Tuning a small helical binder against a peptidase A2 domain

An arginine sits beside a cluster of leucines on the surface of our target, a peptidase A2 domain-containing protein from Candidatus Blackburnbacteria. Facing this mix of charge and oily surface is a 79-residue minibinder.

The target sequence is: MNFPYLVLPGGSLTPRPLLPVTYKYKDYTTKDVLALVDSGADYSFASLRMALELGIKLKGKKQIPIRGFSGSVTECFPEQLFIRIAGREVLTTIYFGGPLTHEFIPIIGQETFFDKAKITFERYKQAFSVEWRNKPSKRK

The starting binder is: MSDELIKFLVKVFIKDLGFDGGLSSEELFKELERMKNDPKGREVIMELFEIALRRVKDPSKRAKVIKAAAQMAKEFKSQ

Computed backbone of the complex, before any changes:
Amino acid sequence: MNFPYLVLPGGSLTPRPLLPVTYKYKDYTTKDVLALVDSGADYSFASLRMALELGIKLKGKKQIPIRGFSGSVTECFPEQLFIRIAGREVLTTIYFGGPLTHEFIPIIGQETFFDKAKITFERYKQAFSVEWRNKPSKRK
Amino acid sequence: MSDELIKFLVKVFIKDLGFDGGLSSEELFKELERMKNDPKGREVIMELFEIALRRVKDPSKRAKVIKAAAQMAKEFKSQ
């Protein structure tokens, strides 16, 4: 599947590899949300507001400090849920955090999407492609 | 008054929904109060009310959230 790079709103004119993603937790599914496909991120991230929209219970959950590239630390709440990305549903862990009042673009990091697909970035074409690994692995 | 409605919304998130995102109720109130004067901020406030409506299960508390959300929408529309 081939996708264009898109320009992020809010100041940077550099086109980025963005994909529409839906997030599903129990019986609720979000609408499509543009998420950054980020090979430099160890994990996938989304806003705390999305966690609350999904009905994820935060009270008593263990927060995990996550260090960003700049060295800043954000306390996050990990949760496993299904995402729909590039035409498939994938069970993945999303780290929810950040200020409740801020919007930020969700990030799809190395775990788990990059384990399941060949992703080819062609920045000079402002395009990237997703080729899913052998769909039924049939492995243990 | 819109400040009273925002104070109610903060109370719902902190006390009824167990939000523990590192902000005190005073800090969250001040953030939302600043946002009410910006069209995008007002959209966020209304989204938080919708989340509260989805998440609050107690019938008595749901009725209060519904009333507060309707009043807040009315106040934003009168601008």
């Amino acid at each position: 599947m081939n996708f264009p790079y898109l320009v992020l709103p809010g100041g940077s004119l550099t086109p980025r590899p963005l994909l529409p993603v839906t997030y599903k937790y129990k019986d609720y599914t979000t609408k499509d949300v543009l998420a950054l496909v980020d090979s430099g991120a160890d994990y996938s991230f989304a806003s705390l507001r999305m966690a609350l929209e999904l009905g994820i219970k935060l009270k008593g959950k263990k927060q995990i400090p996550i260090r960003g590239f700049s060295g800043s630390v954000t306390e996050c709440f990990p949760e496993q849920l299904f995402i729909r990305i590039a035409g498939r549903e994938v069970l993945t862990t999303i780290y929810f955090g950040g200020p409740l009042t801020h919007e930020f673009i969700p990030i799809i990091g190395q775990e788990t999407f990059f384990d399941k697909a060949k992703i080819t970035f062609e920045r000079y074409k402002q395009a990237f492609s997703v080729e899913w690994r052998n769909k039924p692995s049939k492995r243990k | 008054m819109s400040d009273e409605l925002i104070k109610f919304l903060v109370k719902v998130f902190i006390k009824d929904l167990g939000f523990d995102g590192g902000l005190s109720s005073e800090e969250l109130f001040k953030e939302l109060e600043r946002m009410k004067n910006d069209p995008k901020g007002r959209e966020v406030i209304m989204e938080l009310f919708e989340i509260a409506l989805r998440r609050v299960k107690d019938p008595s508390k749901r009725a209060k959230v519904i009333k507060a959300a309707a009043q807040m929408a009315k106040e934003f529309k009168s601008q």

At the outset, binder F13, F19, L48 and I51 cover the target's leucines L48, L52, L58 and L100, while binder E47 pairs with the arginine, R49. Each mutant is built on the best design so far, the current lead, and compared with it. All structures and effects on binding here are computed, not measured.

How does M35L affect the predicted favourability of binding? It is essentially unaffected. On the binder's second helix, leucine rests against target T101 just as methionine does, so either seems adequate. Binder L48 loses contact with target R49 at no evident cost, and the starting design stays in front.

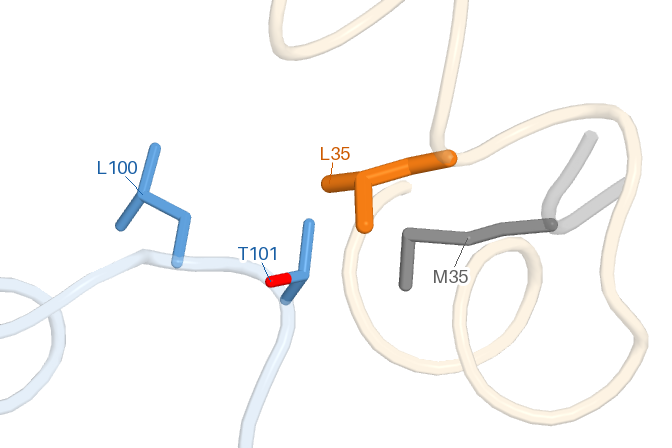
M35L beside target L100 and T101, with the old side chain gray, the new one orange and target residues blue. The close-ups each come from a single predicted structure, whose polar contacts are dashed; the text counts only contacts that most of the models share.

Is R42Q a gain-of-affinity replacement? No, predicted affinity is about the same. Neither arginine nor glutamine keeps a contact with the target from this spot on the third helix, which may be why losing the charge matters so little. The current lead stands.

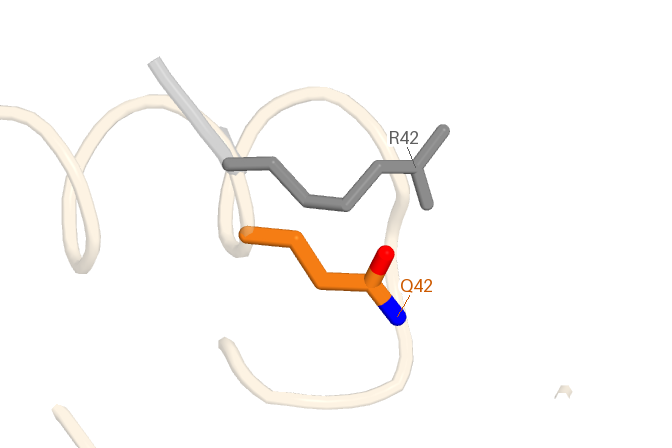
R42Q, with no target residue close enough to draw.

How does binding shift, if at all, with K40N+R55I? It is predicted to shift downward. In the current lead's third helix, K40 grazes target E103 and R55 lies against target G55. The mutant cannot be placed reliably, so its contacts cannot tell us which replacement hurts. Both are dropped.

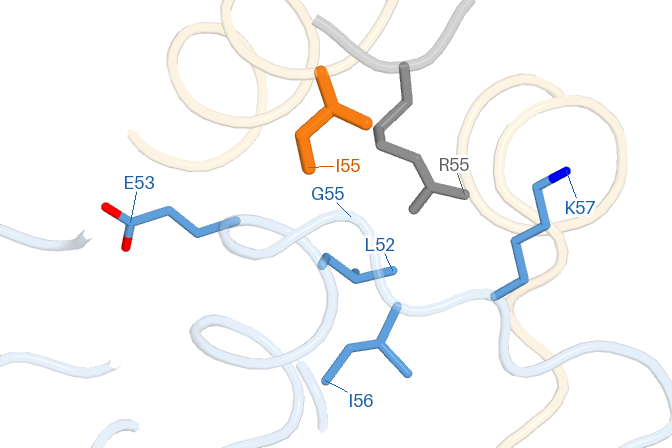
R55I near target L52, E53, G55, I56 and K57.

Suppose R42Q+R55H is introduced: what happens to binding? It is predicted to improve, and this mutant becomes the current lead. Binder H55 keeps the contact with target G55 and adds hydrogen bonds to the backbone of target L52 and E53. Elsewhere, binder G18 gains a backbone hydrogen bond with target L58. Since R42Q alone changes little, histidine probably earns the credit, its compact polar ring suiting the exposed carbonyls at the end of a target helix.

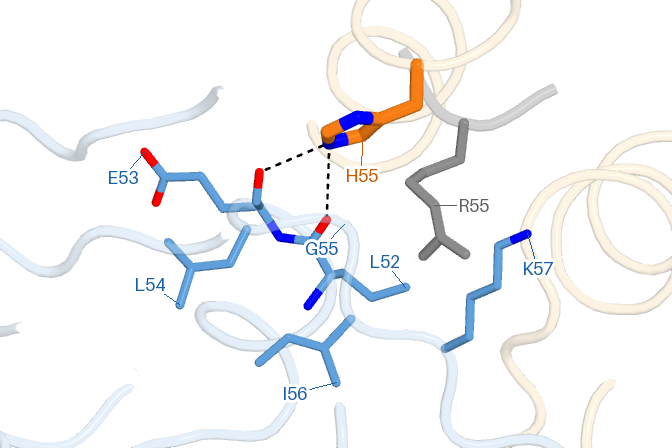
R55H beside the target stretch from L52 to K57.

After I14Q+G21I+G22W+I51R, how well does the binder bind? Far less well, by prediction, with no dependable bound arrangement. In the current lead, I14 leans on target K59, I51 leans on target L52, and the two loop glycines brush target F77. Bulk may crowd that loop, and arginine may be a poor neighbour for leucine, but the four effects cannot be separated. None is kept.

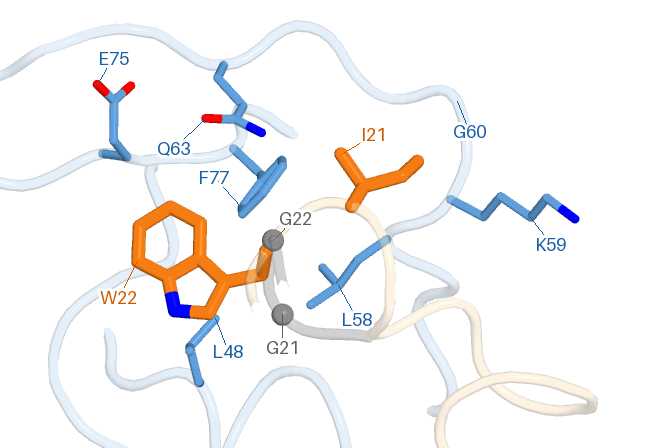
G21I and G22W near target L48, L58, Q63 and F77.

What does F13M+F19Y do to the computed favourability of binding? It goes up, and both replacements join the current lead. On the first helix, M13 only skims target L52, where phenylalanine sat firmly. In the following loop, the ring at position 19 trades target L48 and L58 for L100 while keeping L52. Binder D16 also gains a backbone hydrogen bond to target K57. The pair may let this region settle better, though neither can be credited alone.

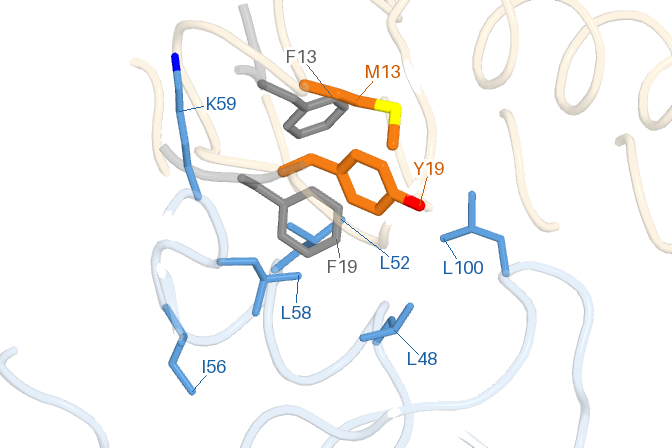
F13M and F19Y among target L48, L52, L58 and L100.

Does E47T gain affinity? No, it reduces predicted affinity and is discarded. Glutamate on the third helix lies along target R49 and forms a salt bridge with it, whereas the shorter, neutral threonine makes no lasting target contact. With just one replacement involved, this is good evidence that the charge pair contributes.

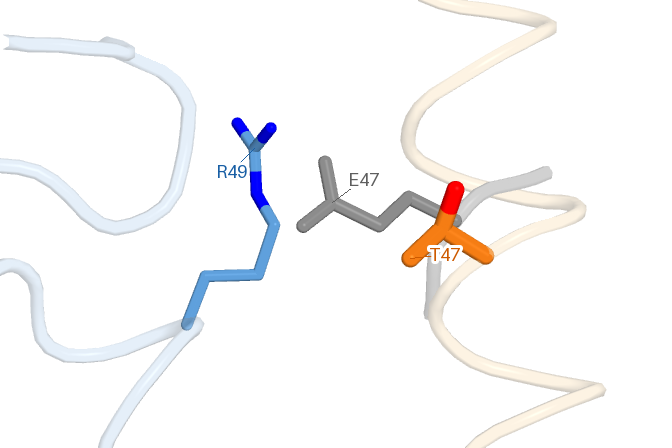
E47T opposite target R49.

Which way does binding shift with L17D+E47Q? Downward, in the prediction, so the current lead holds. Binder L17 makes only glancing contacts, while D17 forms a salt bridge with target K57 and a backbone hydrogen bond with target L58. Binder Y19 and L32 gain contacts too. However, Q47 gives up the salt bridge to target R49, and binder D16 and G18 lose their backbone hydrogen bonds to the target's K57 to K59 loop. The gains apparently fail to cover the losses.

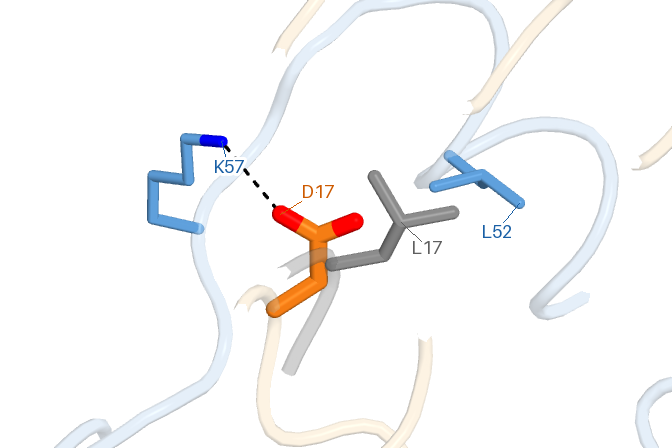
L17D near target L52 and K57, with the old binder laid onto the new pose.

Suppose the binder carries D20S: what becomes of binding? Little change is predicted, and the replacement is not adopted. Serine sits against target L58 and K59 as aspartate does, suggesting that this loop position has little need of a negative charge, even beside a lysine.

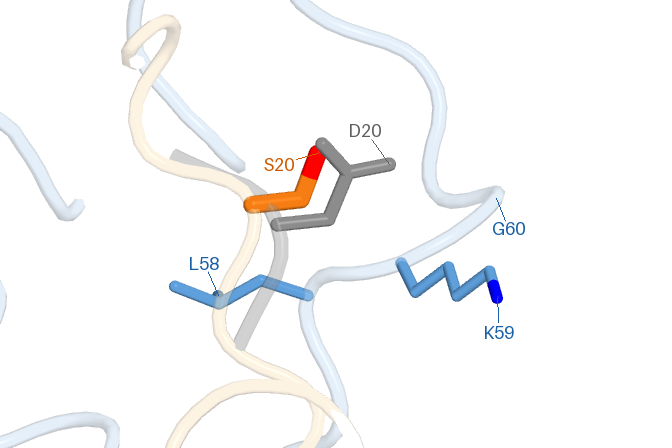
D20S beside target L58, K59 and G60.

How well does the binder bind after L17S+G18F+L32M+R54K? Much less well, according to the prediction, and all four are set aside. In the current lead, L17 and L32 make only faint target contacts, but G18 bonds to the backbone of target L58 and K59, and R54 meets target Y28 and pairs with target E53. The mutant has no trustworthy placement. Losing glycine's backbone freedom is one plausible cause among several.

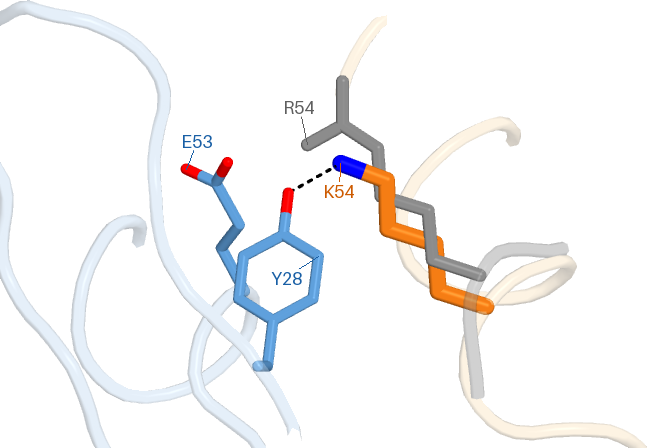
R54K near target Y28 and E53.

How is the modelled favourability of binding affected by L23E? It rises sharply, making this the current lead. Neither leucine nor glutamate holds a target contact from this binder loop, so direct contacts do not explain the gain. Binder Y19 does regain target L58, and one possibility is that a water-loving side chain helps the loop take a better shape.

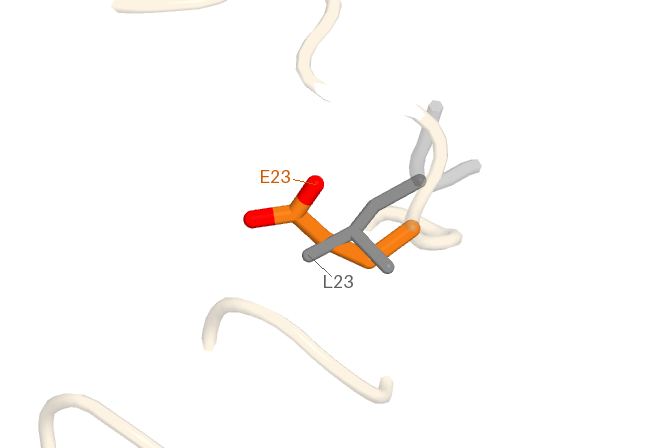
L23E, with no target residue near enough to show.

Is L48W an affinity-raising replacement? No, predicted affinity falls steeply, and leucine stays. From the third helix, binder L48 fits against target R49 and L100. With tryptophan, no convincing complex emerges, probably because the double ring is too large for that space.

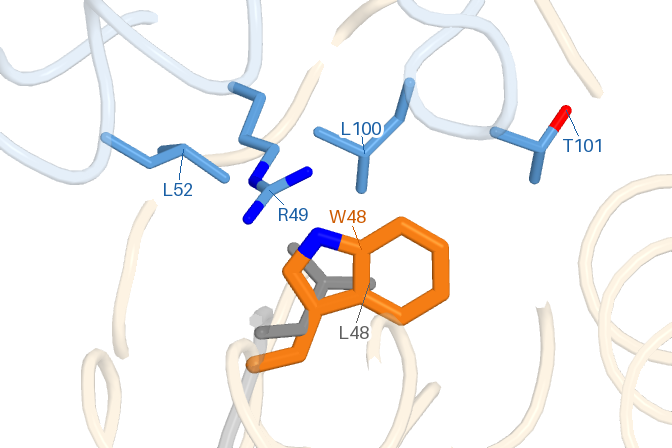
Binder L48W among target R49, L52, L100 and T101.

Does binding shift with M1G+I14N+D20A+L53I? It is predicted to shift upward, and all four enter the current lead. By now binder I14 has no stable target contact, whereas N14 hydrogen bonds to target K59 through both backbone and side chain. Binder A20 keeps target K59 but lets go of L58, and positions 1 and 53 stay off the interface. Binder L28 gains target L100, while E47 and R54 each give up some contact. The asparagine is an appealing explanation, but it is not tested alone.

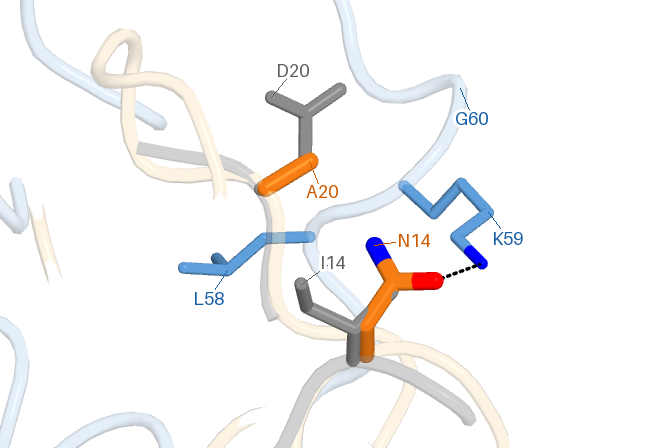
I14N and D20A beside target L58, K59 and G60.

If K15R is introduced, what happens to binding? Hardly any change is expected, so the current lead remains. Both side chains are long and positive, and both merely brush target K59 from the first helix.

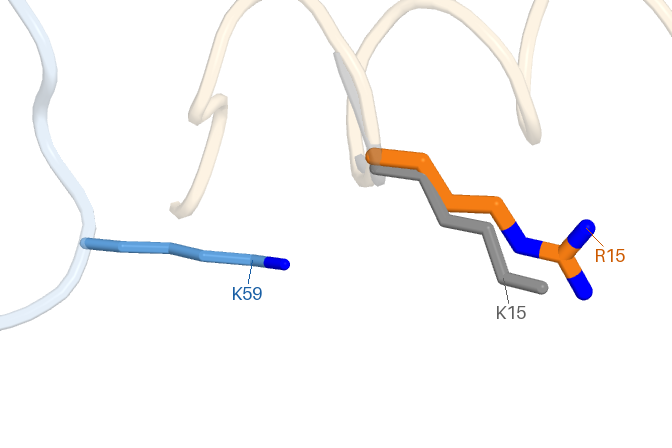
K15R near target K59.

After L28I+I51T, how good is binding? The prediction is weaker than before, and neither is retained. Binder I28 hardly reaches target L100, which leucine contacts well. Binder T51 keeps target L52 but loses E53. A new hydrogen bond from binder H55 to the backbone of target G55 seems not to make up for the looser packing.

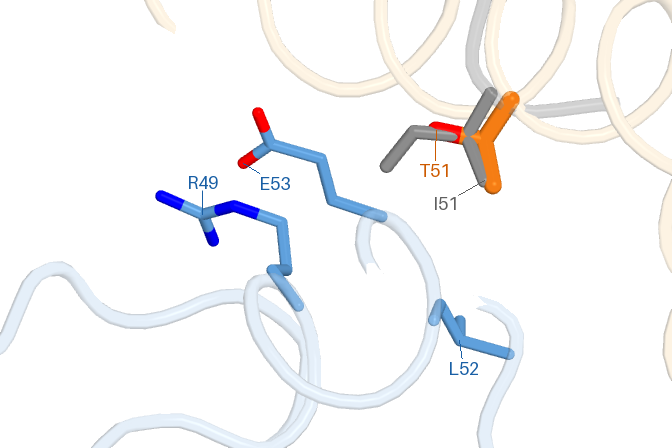
I51T beside target R49, L52 and E53.

What effect does A20F have on the computed favourability of binding? It goes down, so alanine stays. Phenylalanine keeps target K59 and reaches target F77, while binder L48 slips off target R49. That slip is harmless in some earlier mutants, so the contacts give no clear explanation. The ring may simply be awkward in a loop position that accepts aspartate, serine and alanine.

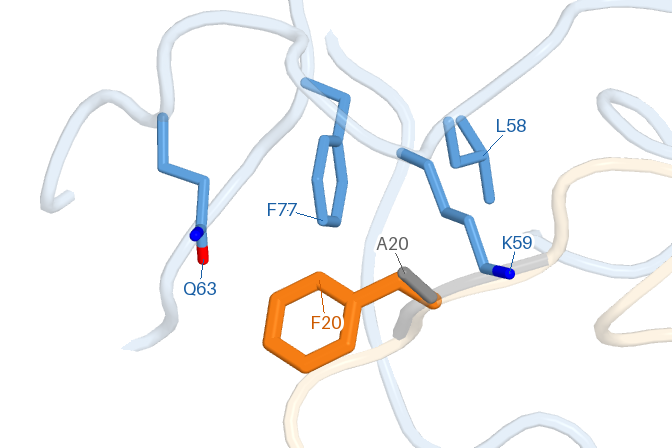
A20F near target L58, K59, Q63 and F77.

Does Y19Q+A20E+R54M+H55F bring a gain in affinity? No, it greatly reduces predicted affinity and is rejected. The replacements remove the ring covering the target's four leucines, enlarge the residue beside target K59, change the partner of target Y28, and take away histidine's hydrogen-bonding nitrogens. No reliable bound structure results, and the blame cannot be divided.

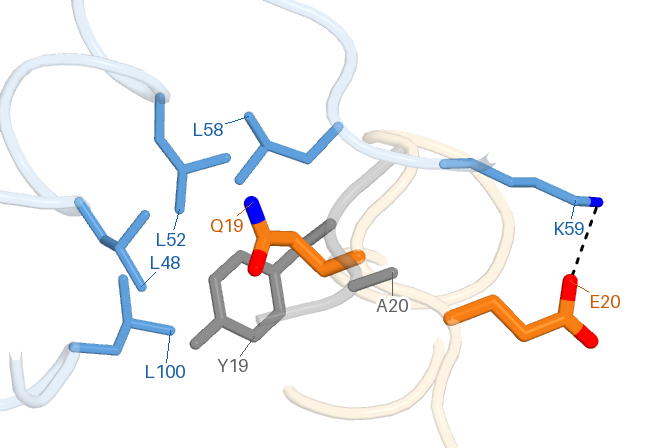
Y19Q and A20E among target L48, L52, L58, K59 and L100.

How does binding shift with Y19F+V44S? It shifts far downward in the prediction, leaving the current lead in place. Binder F19 keeps target L48, L52 and L100 but loses L58. On the third helix, S44 swaps valine's packing against target R49 for a hydrogen bond, and binder L48 loses both target R49 and L100. Either replacement could be responsible, but the new polar bond appears a poor trade for the lost packing.

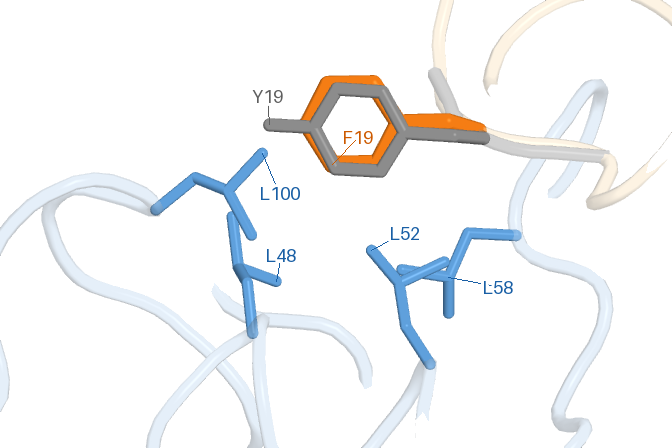
Y19F among target L48, L52, L58 and L100.

The best design overall carries M1G+F13M+I14N+F19Y+D20A+L23E+R42Q+L53I+R55H and is predicted to bind far better than the start.

Its sequence is: GSDELIKFLVKVMNKDLGYAGGESSEELFKELERMKNDPKGQEVIMELFEIAIRHVKDPSKRAKVIKAAAQMAKEFKSQ

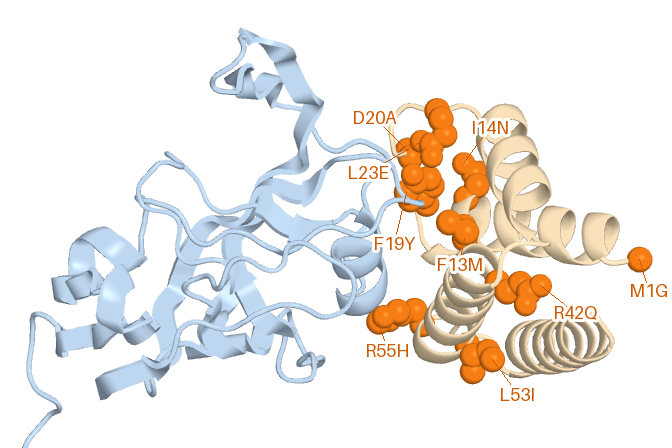
The final complex, with the target pale blue, the binder pale orange and side chains that differ from the start as orange spheres.

So what does this target want? The predictions favour close-fitting cover for its leucines, supplied by binder Y19, L28, L48 and I51. At target R49, they favour a glutamate at binder position 47, with V44 and L48 packed alongside. Binder E31 and M35 meet target T101, though leucine serves equally at 35.

Around that core, the predictions favour well-placed polar contacts. Binder H55 bonds to the backbone of target L52 and E53, with binder R54 resting on target Y28, while binder N14 and the backbones of D16 and G18 hold the target's K57 to K59 loop. They also favour a small residue at binder position 20 and glutamate at 23, despite its lack of steady target contact. They argue against bulky rings at binder positions 20 and 48 and against losing the charge at 47. More tentatively, since these changes come in groups, they discourage filling in the loop glycines or trading hydrophobic packing for polar side chains.